Researcher: A tyrosine stands out on a helix near the start of this target, an ArsR family transcriptional regulator from the FCB group.

The target sequence: MNNSIIEEYKLHANLMKALSHTTRLFIVNELAITPRCVNDLTKMVDVDISTMSKHLSILKNADIVCGKKQGNKIYYELKMKCVLDFFNCANKIIKTK

The starting minibinder, 84 residues long: SSMRRLAKELAKEISRELSEAAKSPGISEETRKEIRQALRRLSALIEAIEENEDDDDEDDDEIYFYFAILFYNFLFLQKIKANQ

Predicted complex (target, then binder):
Amino acid sequence: MNNSIIEEYKLHANLMKALSHTTRLFIVNELAITPRCVNDLTKMVDVDISTMSKHLSILKNADIVCGKKQGNKIYYELKMKCVLDFFNCANKIIKTK
Amino acid sequence: SSMRRLAKELAKEISRELSEAAKSPGISEETRKEIRQALRRLSALIEAIEENEDDDDEDDDEIYFYFAILFYNFLFLQKIKANQ
């Protein structure tokens, strides 16, 4: 019983690590609006394509985003939308203090 | 640090809402027991945060673990609210 909750905490801690970067938080918020490819995101952030691809891989491996091939491009979309609800709750607390 | 303070404030807010849900006469005794267990874990988290308020020696993994516990209990709270 305690082992299963601890294993879930470990998965959630890896999730929090994946979200602990300003560029990756930006990506999550942009993908909440609409799916985007690497080139779209690179135009919005001052990083090269290989750095952006690494950020997206980190988010994908944490199951936060998923990729879909459309023609010759991979479009990413937000898979784990509940992280936005969590951050909105945190923002409400920050703003009331 | 501001992250420790945020984690403690989140734990208190989630605990407050869970405490209110546990007093509702419309929930099952099994759910009420699960809420009490979550409240124990959140209380232990608050105590751990307060005991380790030295930011200079803080490990980033400890912060991720605090927020992992918070995220787990936030999802549980949302599930209870959706069933009511």

How do they meet?

Modeller: That tyrosine, Tyr9, shares the site with His12, Met16 and a later helix bearing Phe86 and Ile93. The binder's third helix covers most of this surface, while its first reaches the Ile93 end. All structures and outcomes here come from interface predictions, not from measurements of affinity.

Researcher: What do the binder replacements Phe71Tyr, Tyr72Asn and Phe74Tyr do?

Modeller: All sit on the third helix. Phe71 nestles among the target's His12, Leu15, Met16, Cys82, Val83 and Phe86. Tyr72 covers its Ile5, Glu8, Tyr9 and His12, and Phe74 its Asp85, Phe86 and Cys89. The calculation disfavors this mutant against the reference, the best design so far. No reliable pose emerges, but added polarity may suit this oily surface poorly.

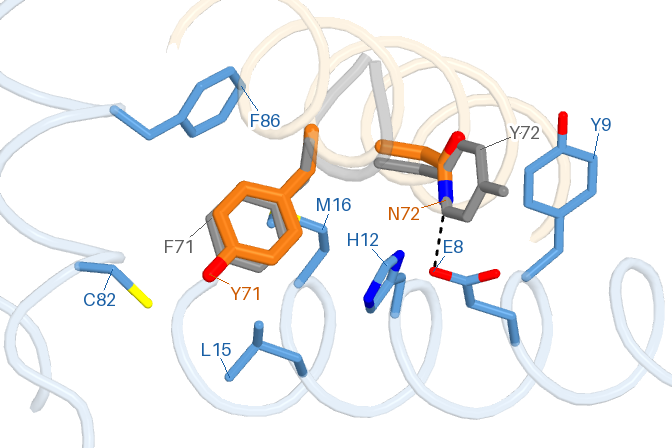
Phe71Tyr and Tyr72Asn, with old side chains gray, new ones orange, and target residues including Tyr9, His12 and Phe86 blue. The close-ups each come from a single predicted structure, whose polar contacts are dashed; only those that persist from model to model count as bonds in the text.

Researcher: And Glu9Asp, Glu13Met and Ala68Thr?

Modeller: On the first helix, Glu9 pairs with target Lys97 and Glu13 touches target Ile93. On the third, Ala68 faces target Tyr9, His12 and Ala13. This is a poorer predicted binder. Its placement is uncertain, though branched threonine may crowd the target helix.

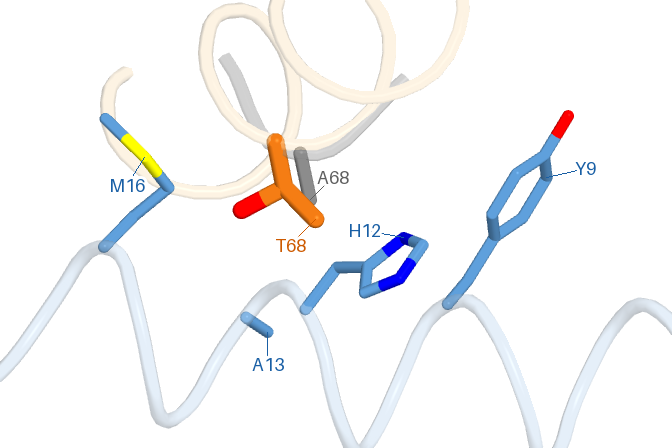
Ala68Thr beside target Tyr9, His12, Ala13 and Met16.

Researcher: What about Leu10Phe, Phe67Met and Phe71Val?

Modeller: Leu10 rests on target Ala90 and Ile93, Phe67 on target Met16 and Phe86, and Phe71 spans both target helices. The set is predicted to destabilize the complex. The new contacts are unresolved, but valine may be too short to fill the ring's space.

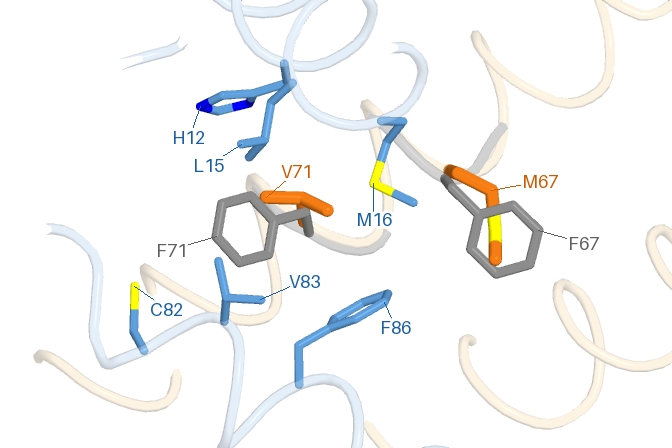
Phe71Val and Phe67Met near target Leu15, Met16 and Phe86.

Researcher: Suppose we take Phe65Met, Phe67Met and Phe74Met.

Modeller: Phe65 leans on target Tyr9, while the other rings both meet target Phe86. The mutant is disfavored by the calculation and has no dependable pose. Flexible methionines may pack less well than flat rings.

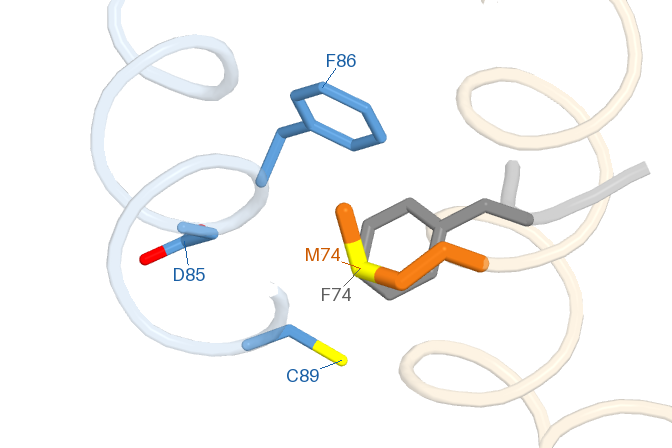
Phe74Met beside target Asp85, Phe86 and Cys89.

Researcher: How do Glu13Val, Ile69Gly and Phe71Tyr fare?

Modeller: The old residues meet, respectively, target Ile93, Tyr9 and the patch around Leu15. A poorer predicted binder results, with uncertain geometry. Glycine could cost packing, and the tyrosine hydroxyl could be awkward to bury.

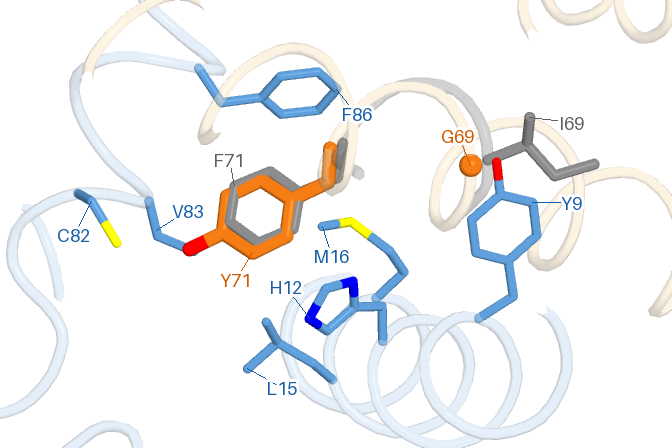
Phe71Tyr and Ile69Gly near target Tyr9, Leu15 and Phe86.

Researcher: And Glu13Ile with Phe71Met?

Modeller: Glu13 again starts on target Ile93, and Phe71 between the target helices. The calculation disfavors the pair, without settling on a pose. Every mutant changing Phe71 fares worse, which suggests phenylalanine fits there, although none changes it alone.

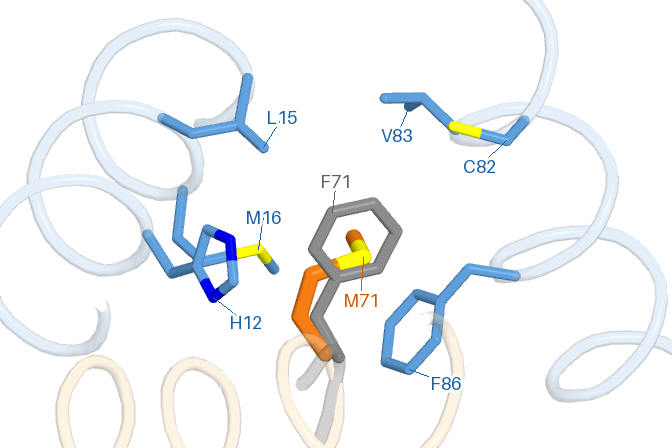
Phe71Met among target His12, Leu15, Met16 and Phe86.

Researcher: What happens with Leu6Lys, Phe67Leu and Tyr72Trp?

Modeller: Leu6 touches target Ile94, Phe67 target Met16 and Phe86, and Tyr72 the target stretch from Ile5 to His12. These replacements are predicted to destabilize the complex. With no trustworthy structure, charge beside an oily residue and mismatched shapes are only possible causes.

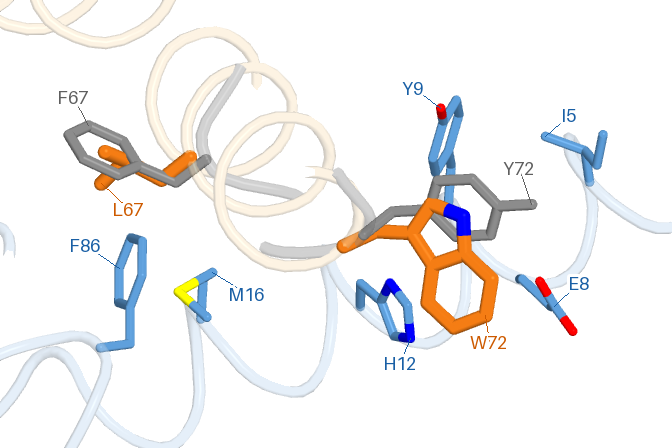
Tyr72Trp and Phe67Leu near target Tyr9, His12, Met16 and Phe86.

Researcher: What about Asp61Glu with Ala68Gly?

Modeller: Asp61 forms a salt bridge with target Lys17, and Ala68 presses on target Tyr9, His12 and Ala13. This is a far better predicted binder and succeeds the starting design as the reference. Glu61 keeps the bridge, Gly68 only grazes alanine's partners and target Met16, and binder Tyr64 loses contact with Met16. Removing a methyl may let the helices fit more comfortably, or the longer acid may reach more easily. The effects cannot be separated.

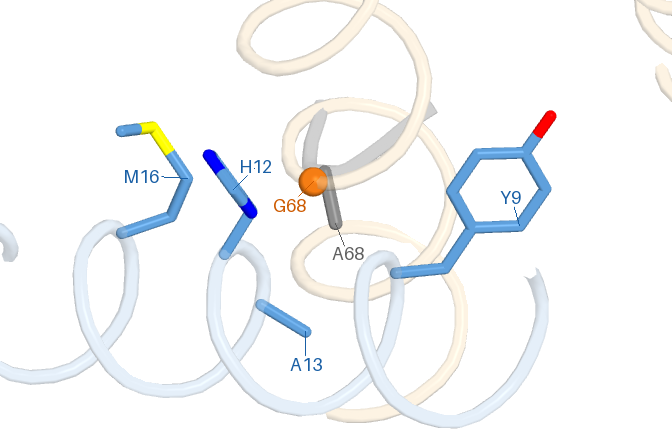
Ala68Gly facing target Tyr9, His12, Ala13 and Met16.

Researcher: From there, what do Arg5Ser and Tyr72His do?

Modeller: Arg5 has no lasting partner, while Tyr72 lies on target Ile5, Glu8, Tyr9 and His12. Predicted binding is about unchanged, so the reference stays. Ser5 brushes target Lys97, and His72 keeps tyrosine's contacts, suggesting that a smaller ring suffices.

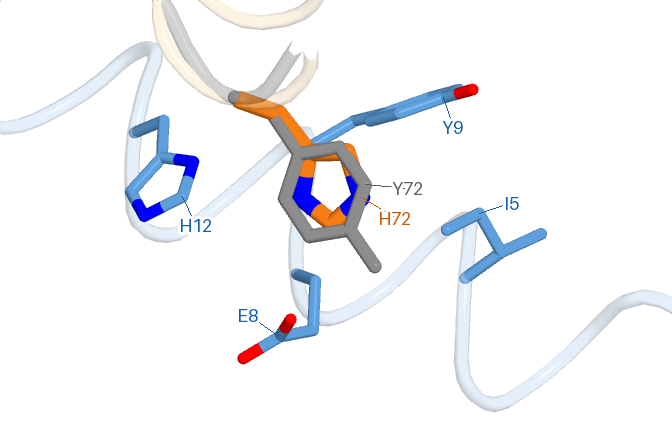
Tyr72His against target Ile5, Glu8, Tyr9 and His12.

Researcher: And Arg41Gln, Phe67Tyr and Gly68Ala?

Modeller: Arg41, on the second helix, skims target Ile5 and Tyr9. Phe67 covers target Met16 and Phe86, and Gly68 lightly meets the target around Ala13. The calculation strongly disfavors this mutant. Gln41 hydrogen-bonds to target Tyr9, Tyr67 keeps the ring's partners, and Ala68 regains its earlier packing, but binder Tyr72 loses target Ile5. The methyl may act as a wedge, though the new hydroxyl could also be costly.

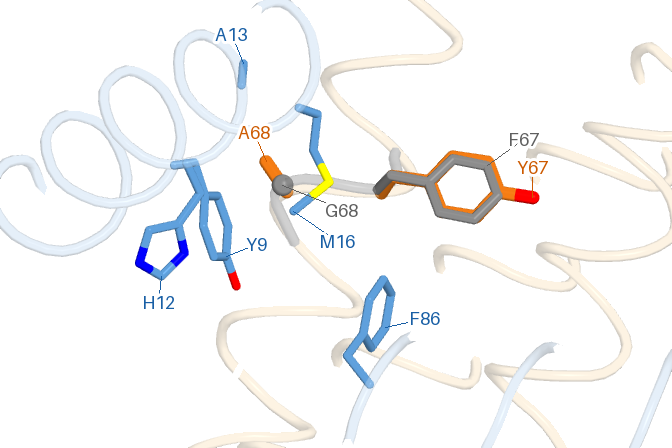
Gly68Ala and Phe67Tyr near target Ala13, Met16 and Phe86.

Researcher: How about Leu6Arg, Glu9Lys and Gly68Tyr?

Modeller: In this reference, Leu6 touches target Ile93 and Ile94, Glu9 touches Ile93, and Gly68 lies close to target Ala13. The complex is predicted to be greatly destabilized, and no pose is credible. Tyrosine probably lacks room, and the positive charges may repel target Lys97.

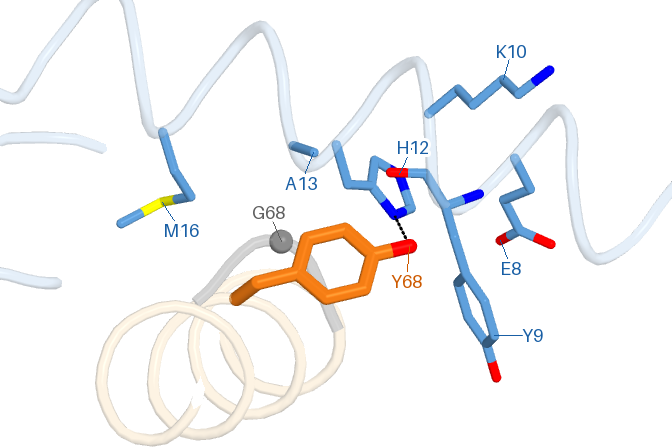
Gly68Tyr beside target Tyr9, His12 and Ala13.

Researcher: What follows from Arg41Leu, Tyr64Ala and Tyr72Arg?

Modeller: Arg41 grazes target Ile5 and Tyr9, which Tyr72 also covers, and Tyr64 rests on target Lys17 and Ser20. This is a much poorer predicted binder. Leu41 meets target Tyr9, and Ala64 target Ala13 and Lys17. Arg72 gains a salt bridge to target Glu8 but loses Ile5. The bridge apparently cannot repay the lost aromatic packing.

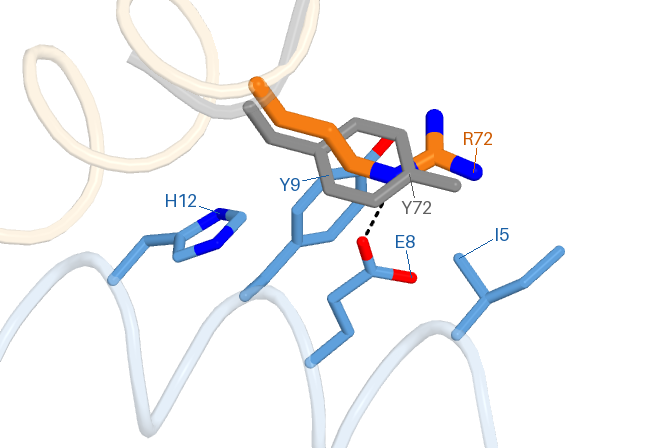
Tyr72Arg near target Ile5, Glu8, Tyr9 and His12.

Researcher: And Glu9Arg with Asn73Leu?

Modeller: Glu9 lies against target Ile93, and Asn73 just reaches target Tyr9. The pair is disfavored by the calculation. Arg9 keeps that packing and hydrogen-bonds to the Ile93 backbone, but Leu73 has no consistent contact and binder Leu10 leaves target Ala90. Those losses may outweigh the bond.

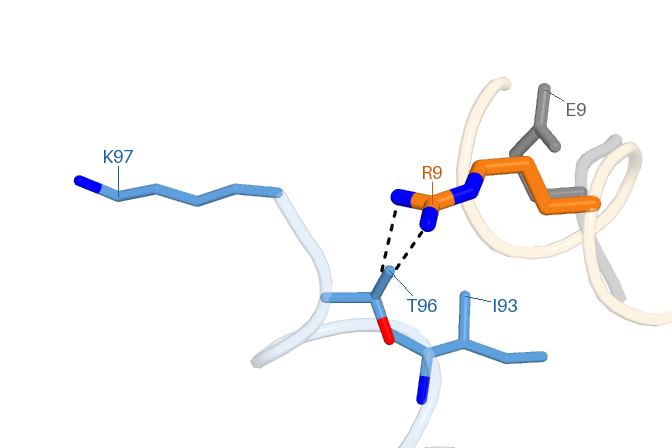
Glu9Arg beside target Ile93, Thr96 and Lys97.

Researcher: What of Leu10Met, Arg41Val and Tyr72Leu?

Modeller: Leu10 sits on target Cys89, Ala90 and Ile93, while Arg41 skims, and Tyr72 covers, target Ile5 and Tyr9. The result is a poorer predicted binder. Met10 additionally reaches target Phe86, but neither Val41 nor Leu72 touches Ile5. Uncovering that residue and losing the ring may explain it.

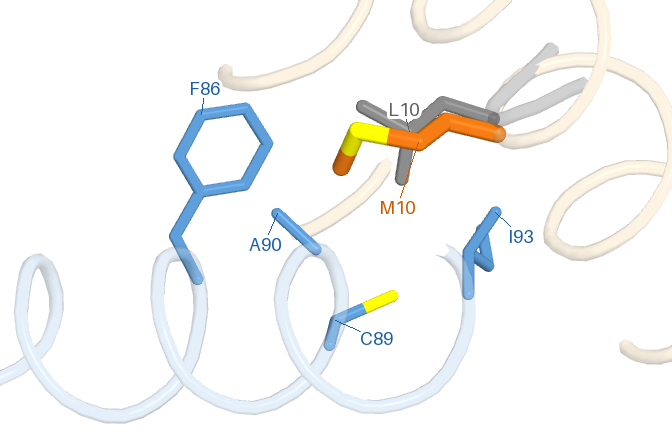
Leu10Met against target Phe86, Cys89, Ala90 and Ile93.

Researcher: How do Gln37Glu, Asn73His and Gln78Lys fare?

Modeller: Neither glutamine has a regular target partner, and Asn73 only brushes target Tyr9. The calculation favors this mutant, which becomes the reference. Glu37 makes no lasting contact, but His73 hydrogen-bonds to Tyr9, and Lys78 lies against target Asp85 in a salt bridge. These third-helix additions plausibly help by pairing polar groups while keeping the aromatic core, though neither is tested alone.

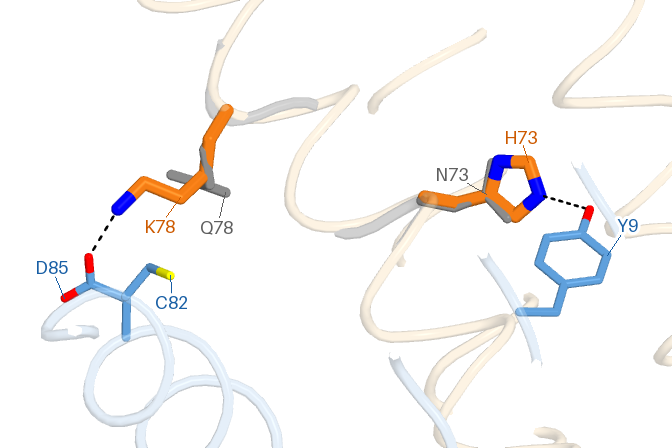
Asn73His and Gln78Lys with target Tyr9, Cys82 and Asp85.

Researcher: What about Glu17Arg, Ser19Ala and Tyr72His?

Modeller: Glu17 and Ser19, on the first helix, lack stable target contacts, and Tyr72 covers its usual patch. The calculation has no clear preference, so the reference holds. Arg17 grazes target Cys89 and Ala19 stays uninvolved. His72 keeps the packing and hydrogen-bonds to target Glu8 and His12, while binder Tyr64 bonds to target Ser20. The extra bonds bring no evident gain, perhaps because they replace bonds to water.

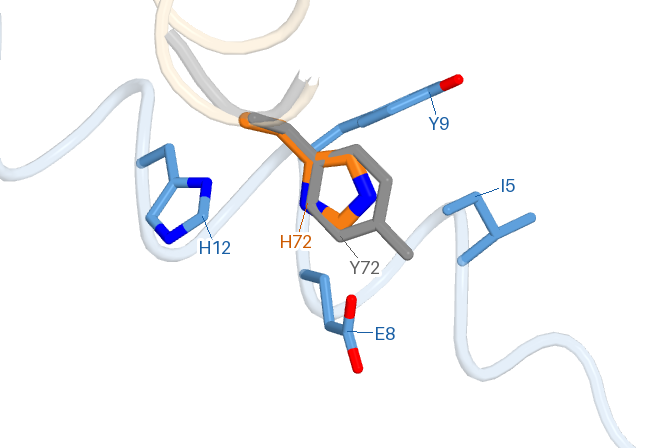
Tyr72His beside target Ile5, Glu8, Tyr9 and His12.

Researcher: And Glu9Asp, Ala38Ser and Phe65Trp?

Modeller: Here Glu9 touches target Ile93 and forms a salt bridge with target Lys97. Ala38, on the second helix, has no steady partner, and Phe65 leans on target Tyr9. The replacements are predicted to stabilize the complex and are all kept. Trp65 spans target Tyr9 and Lys10, while Ser38 stays uninvolved. Asp9 loses the bridge and only skims Ile93, and binder Leu10 leaves target Ala90. The broader ring may outweigh those losses, but its contribution is not isolated.

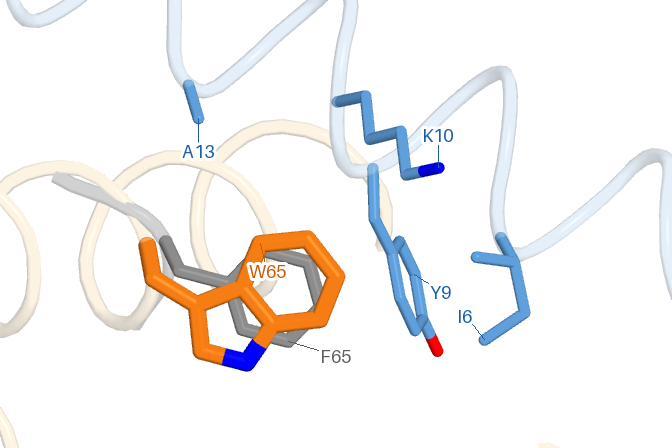
Phe65Trp near target Ile6, Tyr9, Lys10 and Ala13.

Researcher: Which design is best overall?

Modeller: That mutant, a far better predicted binder than the start, with a confidently modelled interface. It carries Glu9Asp, Gln37Glu, Ala38Ser, Asp61Glu, Phe65Trp, Ala68Gly, Asn73His and Gln78Lys.

Its sequence: SSMRRLAKDLAKEISRELSEAAKSPGISEETRKEIRESLRRLSALIEAIEENEDDDDEDDEEIYWYFGILFYHFLFLKKIKANQ

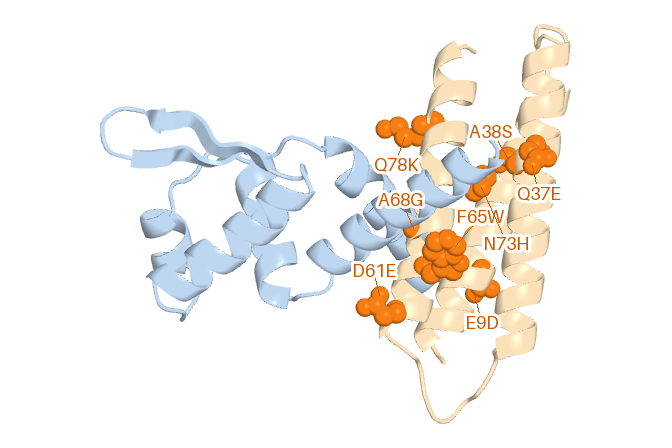
The final complex, target pale blue and binder pale orange, with side chains that differ from the start as orange spheres.

Researcher: What does this target want from a binder?

Modeller: The replacements come in groups, so each preference is an inference. The predictions favor a hydrophobic third helix, with Phe67 and Phe71 spanning target Met16 and Phe86, supported by Leu70, Phe74 and Leu75. Around target Tyr9, they favor a broad ring at binder position 65, isoleucine at 69, tyrosine or histidine at 72, and a hydrogen-bonding histidine at 73, with glycine leaving room at 68. At the edges, they favor Glu61 and Tyr64 against target Lys17, Lys78 against target Asp85, and Leu6 and Leu10 against target Ile93. They disfavor combinations that add bulk at 68, shrink the core phenylalanines or make them polar, remove the ring at 64 or 72, or put positive charge at binder positions 6 and 9.